Biochemist: The starting design is a 66-residue minibinder against an FMN-binding protein from Kiritimatiellota.

The target sequence, possibly one domain of the protein, is: MNSKCRQILLLIWLSLAGLSQSGVASDSFVQGVLGELPAEEKILLRGEVLDAIRTVYGNRYPASSVSYWEKAGRRVWILKSRGKHGYVEAGFVTEAERLVRVRVLDSKEVRGKVIETERFLKQFVGSGLDETHQLDQRVDGVSGATVSVNALKKMALVALVLDSFVSDGISPCL

The binder starts as: NRREALEALAAKLFALAFRYRRIYKRLKRRPGSLSGEERRKMREAYREYRKYLRLFRRVREAIERA

Predicted complex (target, then binder):
Amino acid sequence: MNSKCRQILLLIWLSLAGLSQSGVASDSFVQGVLGELPAEEKILLRGEVLDAIRTVYGNRYPASSVSYWEKAGRRVWILKSRGKHGYVEAGFVTEAERLVRVRVLDSKEVRGKVIETERFLKQFVGSGLDETHQLDQRVDGVSGATVSVNALKKMALVALVLDSFVSDGISPCL
Amino acid sequence: NRREALEALAAKLFALAFRYRRIYKRLKRRPGSLSGEERRKMREAYREYRKYLRLFRRVREAIERA
Repeated sequence: MNSKCRQILLLIWLSLAGLSQSGVASDSFVQGVLGELPAEEKILLRGEVLDAIRTVYGNRYPASSVSYWEKAGRRVWILKSRGKHGYVEAGFVTEAERLVRVRVLDSKEVRGKVIETERFLKQFVGSGLDETHQLDQRVDGVSGATVSVNALKKMALVALVLDSFVSDGISPCL
Repeated sequence: NRREALEALAAKLFALAFRYRRIYKRLKRRPGSLSGEERRKMREAYREYRKYLRLFRRVREAIERA
């Protein structure tokens, strides 16, 4: 292996090391939920999809696309949002227009560890969108973690809205 | 204040657009053939969806210019 190949491999390794924790955790989560790791799909946040994101999340969603994986009517969404001390990355599982599972995959939150617990995250399970595009179930907040809880609520709304677009087609014409 | 009123209007317009989108999708996905009345309702739902989506986008543009 020549010097240029070694340098390229080192750069790839440094890039993977910089993203490795979230990438490994997200693939493992998808495999755990779907029983396999299908081809990654992306939905571009443009046009009416972007309009929906702006409504349920706001103007500063920190990506131009969202990744998802799908098998047999079940979708896994990998989303991120700004928390108090950095980004929170979480997996959301949708089926039949409802959340069936939520898991925090990566977080820089110092006081946000309670939001990573199954006991807290169960509150999202069974949620759908109401007529005002809010969650149709109550999620009780956590003292000292309001920013992180709101980030998870917004990401849950994004997952449900994007699931609707994929299910019904991005453009409703035709 | 003005910005808050525009945000509230934008949210209402989007909710209306999304509701008509869902009516349209429900009729479009129905197995079998639609009646003449059902086809008319489907076309109306699509037109209302497009109308409220355009209004929503205009209000969003006004918010962003503020």

How does it sit?

Structural biologist: The structures and binding effects here, however plausible, are computed rather than measured. Two binder helices lie against a largely acidic surface. On the first, Phe14 and Phe18 pack near the target's His133, while Arg21 pairs with its Glu48 and Asp168. The second runs past the target's Glu48, Asp51 and Arg54. Each step mutates the parent sequence, meaning the best binder so far.

Biochemist: Take tyrosine 24 to leucine with arginine 60 to histidine. Is this variant going to bind worse?

Structural biologist: Tyr24, on the first helix, and Arg60, on the second, have no consistent target contact. Yes, it is predicted to bind far worse, with no reliable placement on the target. The contacts don't explain why.

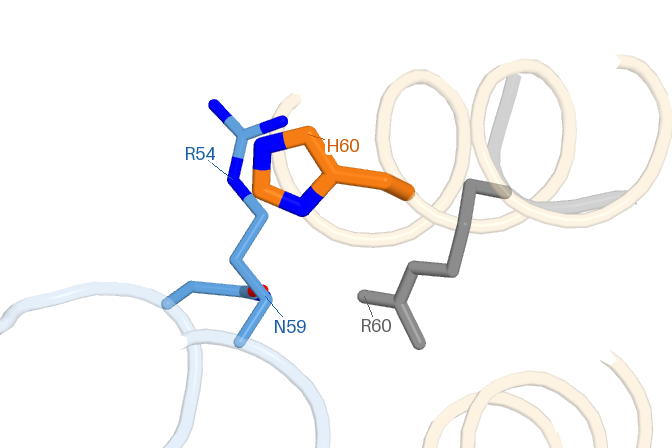
Arginine 60 to histidine near target Arg54 and Asn59, with the old side chain gray, the new one orange and target residues blue. Throughout, dashed lines are the polar contacts of just the one model drawn; some don't hold up in repeat predictions, and the text doesn't count them.

Biochemist: Is complex formation favoured or disfavoured by phenylalanine 14 to threonine, phenylalanine 18 to serine, arginine 21 to tyrosine and arginine 29 to lysine?

Structural biologist: Phe14 rests on target Asp51, Ala52, Thr55 and His133, and Phe18 on target His133 and Ser164. Both arginines pair with target Asp168. Formation is strongly disfavoured in the prediction, and no clear binding mode emerges. Losing packing and charge pairing together probably costs too much.

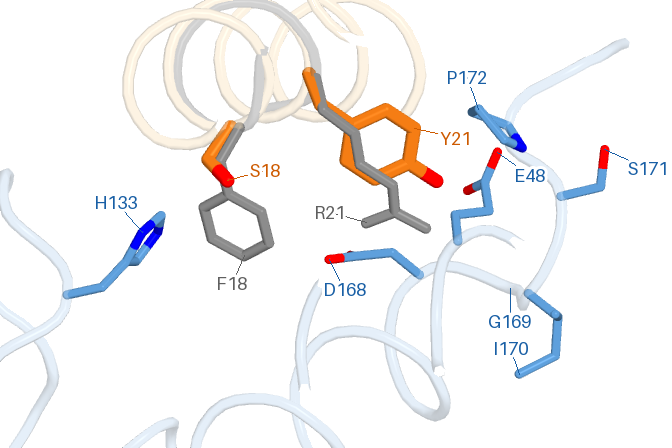
Arginine 21 to tyrosine and phenylalanine 18 to serine, overlaid on the parent's pose near target Glu48, His133 and Asp168.

Biochemist: What's the effect of arginine 19 to lysine, arginine 29 to tyrosine, arginine 57 to glutamate and arginine 60 to leucine?

Structural biologist: Arg19 grazes target Glu131, Arg29 and Arg57 form salt bridges to target Asp168 and Asp51 respectively, and Arg60 has no regular partner. The predicted effect is strongly negative, leaving the binder's position uncertain. Glu57 may repel the aspartate that arginine attracts.

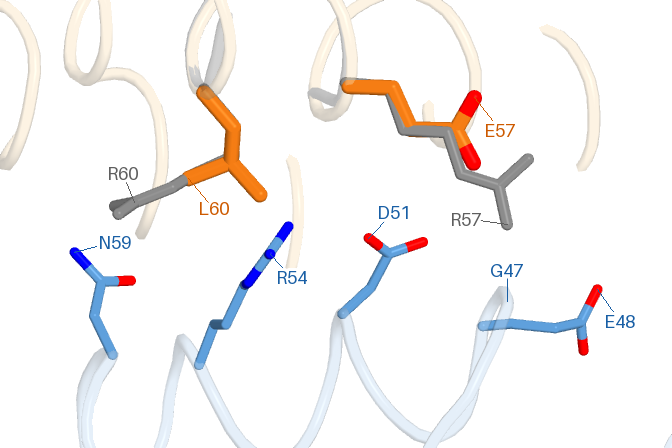
Arginine 57 to glutamate and arginine 60 to leucine, overlaid on the parent's pose near target Asp51 and Arg54.

Biochemist: Does affinity improve with lysine 25 to tyrosine, lysine 28 to phenylalanine, arginine 29 to phenylalanine and arginine 57 to phenylalanine?

Structural biologist: Lys25 and Arg29 meet target Asp168, Arg57 meets target Asp51, and Lys28 makes no lasting contact. No, predicted affinity drops sharply, and no trustworthy complex results. Trading four positive charges for aromatic rings probably suits this acidic surface poorly.

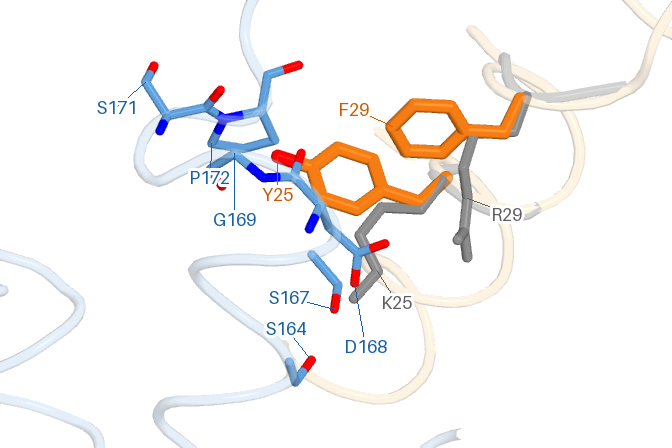
Lysine 25 to tyrosine and arginine 29 to phenylalanine, overlaid on the parent's pose near target Ser167 and Asp168.

Biochemist: Would tyrosine 46 to tryptophan, arginine 50 to lysine, arginine 57 to alanine and glutamate 64 to aspartate strengthen the grip?

Structural biologist: Along the second helix, Tyr46 touches target Pro172, Arg50 has no steady partner, and Arg57 and Glu64 pair with target Asp51 and Arg54. No, the modelled grip is much weaker, with no settled pose. Alanine cannot keep the Arg57 salt bridge, which may contribute.

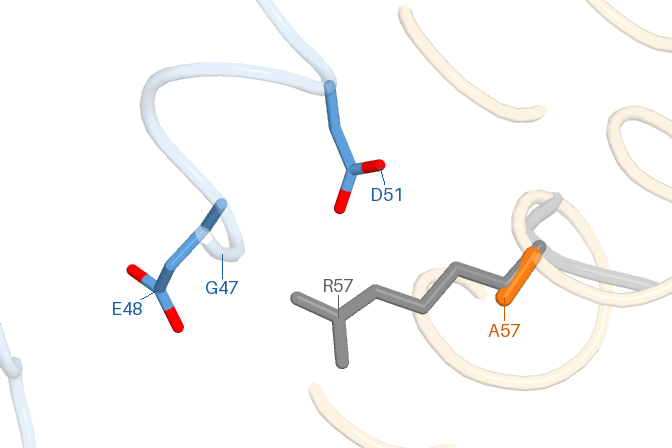
Arginine 57 to alanine, overlaid on the parent's pose near target Gly47, Glu48 and Asp51.

Biochemist: Is arginine 21 to lysine with arginine 50 to glutamate an upgrade?

Structural biologist: Arg21 links target Glu48 and Asp168 while lying against target Phe165, and Arg50 holds nothing consistently. No, it is a large predicted downgrade, without dependable new contacts. Lysine may not span both acids as arginine's broad guanidinium group does, or Glu50 may add repulsion.

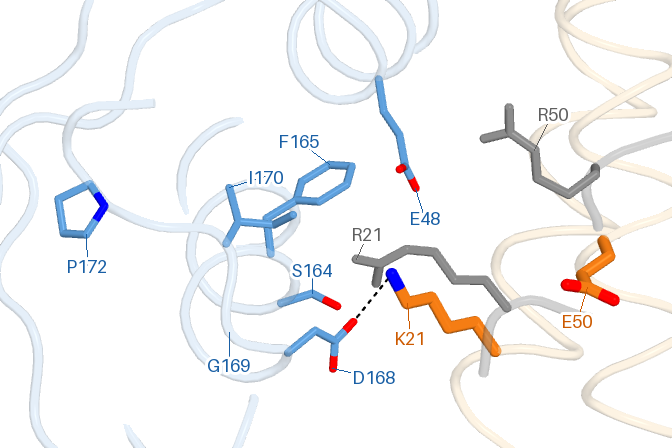
Arginine 21 to lysine and arginine 50 to glutamate, with target Glu48, Phe165 and Asp168.

Biochemist: Will binding be worse with phenylalanine 14 to leucine, arginine 22 to glutamine, lysine 25 to tyrosine and leucine 53 to alanine?

Structural biologist: Phe14 covers the patch around target Ala52, and Arg22, Lys25 and Leu53 meet target Glu97, Asp168 and Glu48 respectively. Yes, predicted binding is worse, and the placement is unreliable. Reduced packing and lost positive charge could both matter.

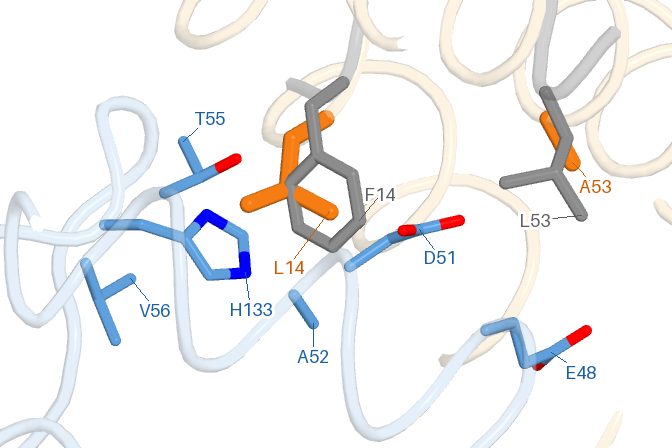
Phenylalanine 14 to leucine and leucine 53 to alanine, with target Glu48, Asp51 and Ala52.

Biochemist: Do arginine 21 to histidine, tyrosine 24 to valine, lysine 28 to aspartate and phenylalanine 56 to isoleucine favour the complex?

Structural biologist: Arg21 bridges its two target acids, Phe56 leans on target Asp51, and the others lack stable contacts. The complex is computed to be heavily disfavoured, with no convincing arrangement. Histidine, shorter and mostly neutral, is unlikely to replace Arg21's salt bridges.

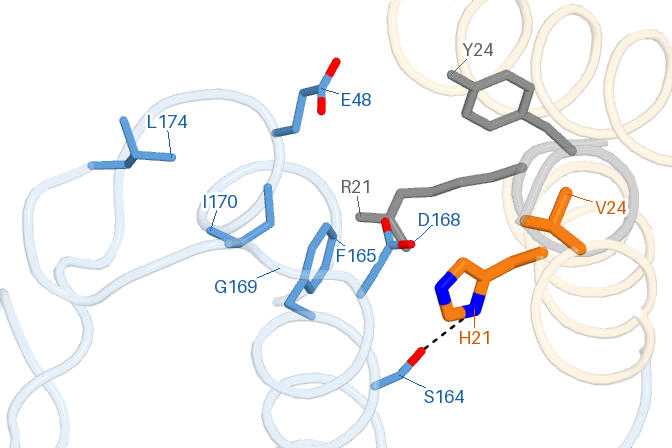
Arginine 21 to histidine and tyrosine 24 to valine, with target Glu48, Asp168 and Leu174.

Biochemist: What effect comes from arginine 22 to valine, lysine 28 to glutamate, tyrosine 46 to leucine and arginine 57 to isoleucine?

Structural biologist: Arg22, Tyr46 and Arg57 contact target Glu97, Pro172 and Asp51 respectively, while Lys28 has no fixed partner. The prediction is very negative, and the pose is unresolved. A considerably less positive binder is plausibly less attracted to this site.

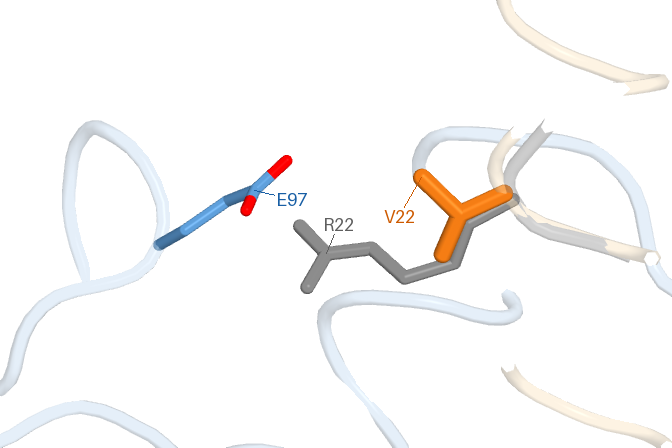
Arginine 22 to valine, overlaid on the parent's pose near target Glu97.

Biochemist: Tell me whether lysine 25 to arginine with tyrosine 49 to phenylalanine improves affinity.

Structural biologist: Lys25 lies against target Asp168, and Tyr49 hydrogen-bonds to target Glu48. No, expected affinity drops, and the binder can't be placed with confidence. Phenylalanine lacks the bonding hydroxyl, though extra bulk at position 25 might also hurt.

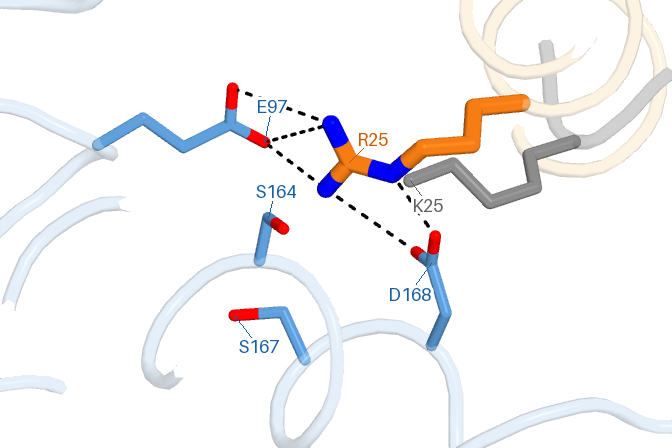
Lysine 25 to arginine, with target Glu97, Ser164, Ser167 and Asp168.

Biochemist: Would the grip tighten with phenylalanine 14 to alanine, lysine 28 to arginine, tyrosine 49 to phenylalanine and arginine 57 to phenylalanine?

Structural biologist: All but Lys28 touch the target helix carrying Glu48 and Asp51. No, the predicted grip weakens greatly, leaving no credible pose. Removing polar partners for both acids is a likely cause.

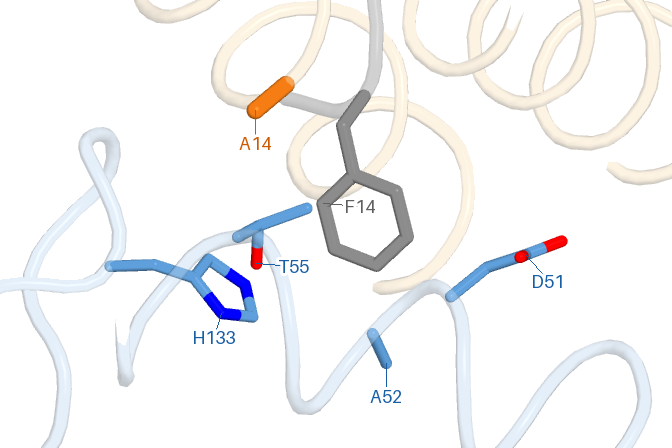
Phenylalanine 14 to alanine, with target Asp51, Ala52, Thr55 and His133.

Biochemist: Do phenylalanine 14 to asparagine, leucine 53 to valine, arginine 60 to glutamate and glutamate 64 to isoleucine make an upgrade?

Structural biologist: Phe14 and Leu53 sit against that same target helix, Glu64 pairs with target Arg54, and Arg60 has no persistent contact. No, it is a predicted downgrade of uncertain geometry. Valine and isoleucine branch close to the backbone and may weaken the binder's helix, but no mutation is isolated.

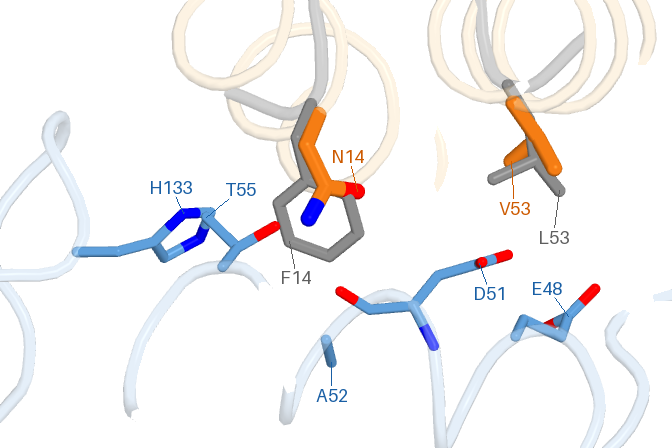
Phenylalanine 14 to asparagine and leucine 53 to valine, overlaid on the parent's pose near target Glu48, Asp51 and Thr55.

Biochemist: Is the variant with lysine 25 to glycine and arginine 65 to alanine going to bind worse?

Structural biologist: Lys25 presses on target Asp168, while Arg65, near the binder's end, has no steady contact. No, it is predicted to bind far better, and it becomes the parent sequence.

Gly25 only brushes target Asp168, and Ala65 remains unengaged. Elsewhere, Phe14 gains packing with target Glu48, Phe18 with target Val161, and Arg21 with target Pro172. Phe14 leaves target His133, and the Arg22 and Glu64 salt bridges disappear, so those seem dispensable. Removing the lysine side chain may let the helix settle more snugly, although the two mutations can't be separated.

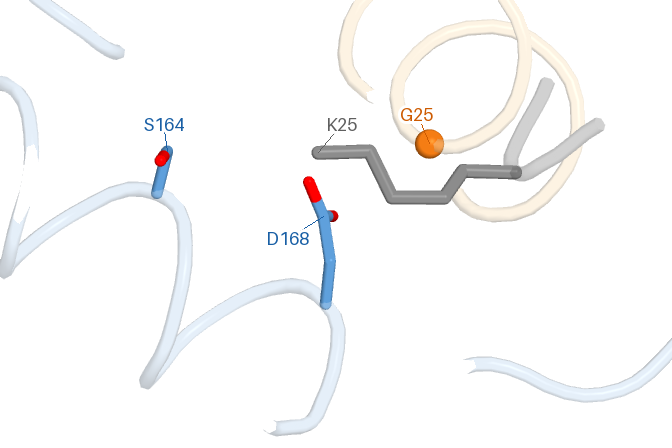
Lysine 25 to glycine, with target Ser164 and Asp168.

Biochemist: Is complex formation favoured or disfavoured by alanine 15 to phenylalanine with tyrosine 24 to proline?

Structural biologist: In this parent sequence, Ala15 just reaches target His133. Tyr24 now packs against target Pro172 and Leu174 and hydrogen-bonds to the backbone of target Cys173 and Leu174. Formation is predicted to be disfavoured, so neither mutation is kept.

Phe15 packs against target Thr132 and His133, and Arg22 trades a backbone hydrogen bond at target Leu129 for salt bridges to target Glu97 and Asp168. Pro24, however, loses hold of the target's tail. That loss, perhaps with helix distortion from proline, seems to outweigh the gains.

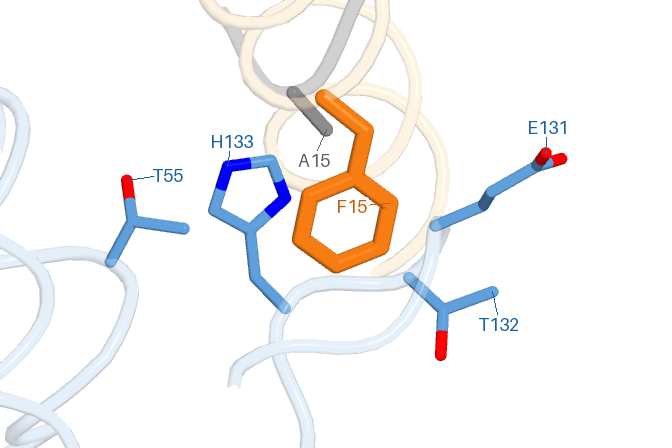
Alanine 15 to phenylalanine, with target Thr55, Glu131, Thr132 and His133.

Biochemist: What's the effect of arginine 21 to serine with phenylalanine 56 to asparagine?

Structural biologist: Arg21 here engages the target's Glu48, Asp168, Phe165, Pro172 and Gly169 backbone, and Phe56 rests on target Asp51. The computed effect is strongly negative, with no well-defined complex. Serine is probably too short to maintain that network and lacks the charge, though losing the Phe56 ring may contribute.

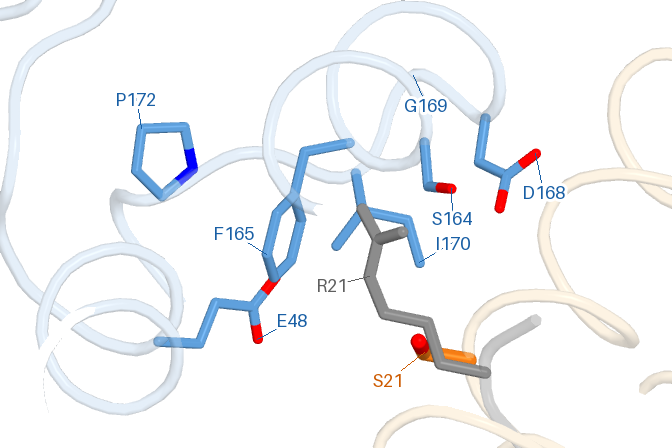
Arginine 21 to serine, with target Glu48, Phe165, Asp168 and Pro172.

Biochemist: Does affinity improve with phenylalanine 14 to proline, tyrosine 49 to tryptophan, arginine 50 to lysine and leucine 53 to tyrosine?

Structural biologist: Phe14 covers target Glu48, Asp51 and Ala52. Tyr49 hydrogen-bonds to target Glu48 and touches target Pro172, Leu53 packs against the same glutamate, and Arg50 has no regular partner. Yes, predicted affinity improves, and all four mutations carry forward.

Trp49 keeps the hydrogen bond to target Glu48. Tyr53 packs against target Glu48 and Asp51, hydrogen-bonding to the former's backbone and to the latter. Pro14 touches only target Asp51, and Lys50 stays unengaged. Ala15 now meets target Thr55 and Phe18 reaches target Ala52 and Ser164, while Arg21 and Tyr24 release target Pro172. Tyr53's new bonds and the repacking around a smaller residue 14 could each explain the gain.

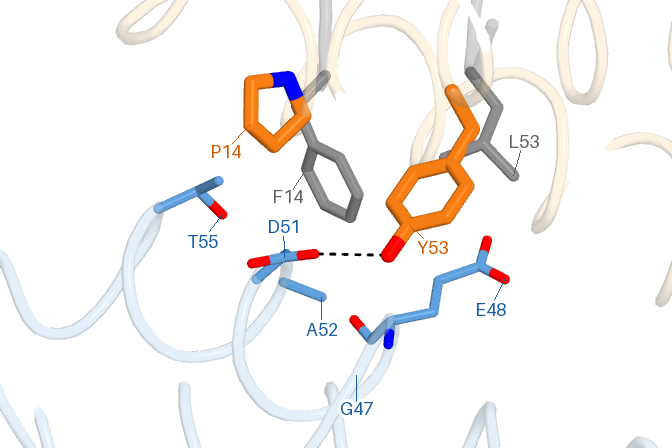
Phenylalanine 14 to proline and leucine 53 to tyrosine, with target Glu48, Asp51, Ala52 and Thr55.

Biochemist: Which design is best overall?

Structural biologist: That one, carrying Pro14, Gly25, Trp49, Lys50, Tyr53 and Ala65. It has a confidently modelled interface and is predicted to bind far better than the start.

Its sequence is: NRREALEALAAKLPALAFRYRRIYGRLKRRPGSLSGEERRKMREAYREWKKYYRLFRRVREAIEAA

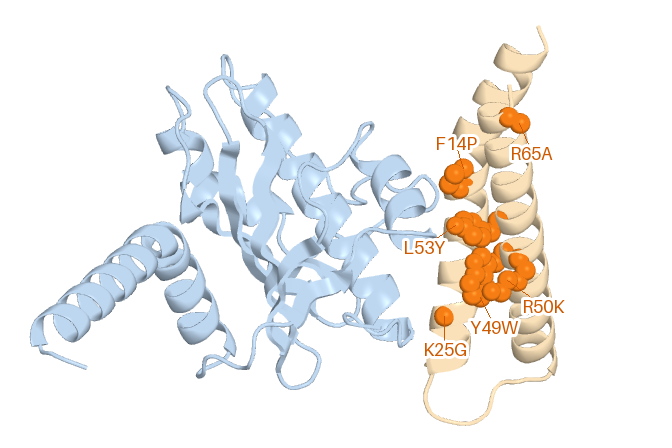
The whole final complex, with the target pale blue, the binder pale orange and side chains that differ from the start as orange spheres.

Biochemist: So what does this target want from a binder?

Structural biologist: The predictions favour arginines along the first helix. Arg21 spans target Glu48 and Asp168, Arg26 and Arg29 pair with target Glu97, and Arg29 also reaches target Asp168. Arg22 hydrogen-bonds to the backbone of target Leu129 and Asp130. Beside them, Phe18 supplies a hydrophobic ring among target Ala52, His133, Val161 and Phe165.

On the second helix, they favour aromatic hydrogen-bond donors at 49 and 53, facing target Glu48 and Asp51, with Phe56 packing alongside. Bulk isn't needed everywhere, since the best design has glycine at 25 and proline at 14.

They argue against replacing Arg21, stripping positive charge broadly, adding acids, enlarging residue 25 or removing the donor at 49. Variants replacing Tyr24, Arg57 or Arg60 also all fare worse, although those residues aren't among the main final contacts. Because every step combines mutations, each single-position preference remains an inference.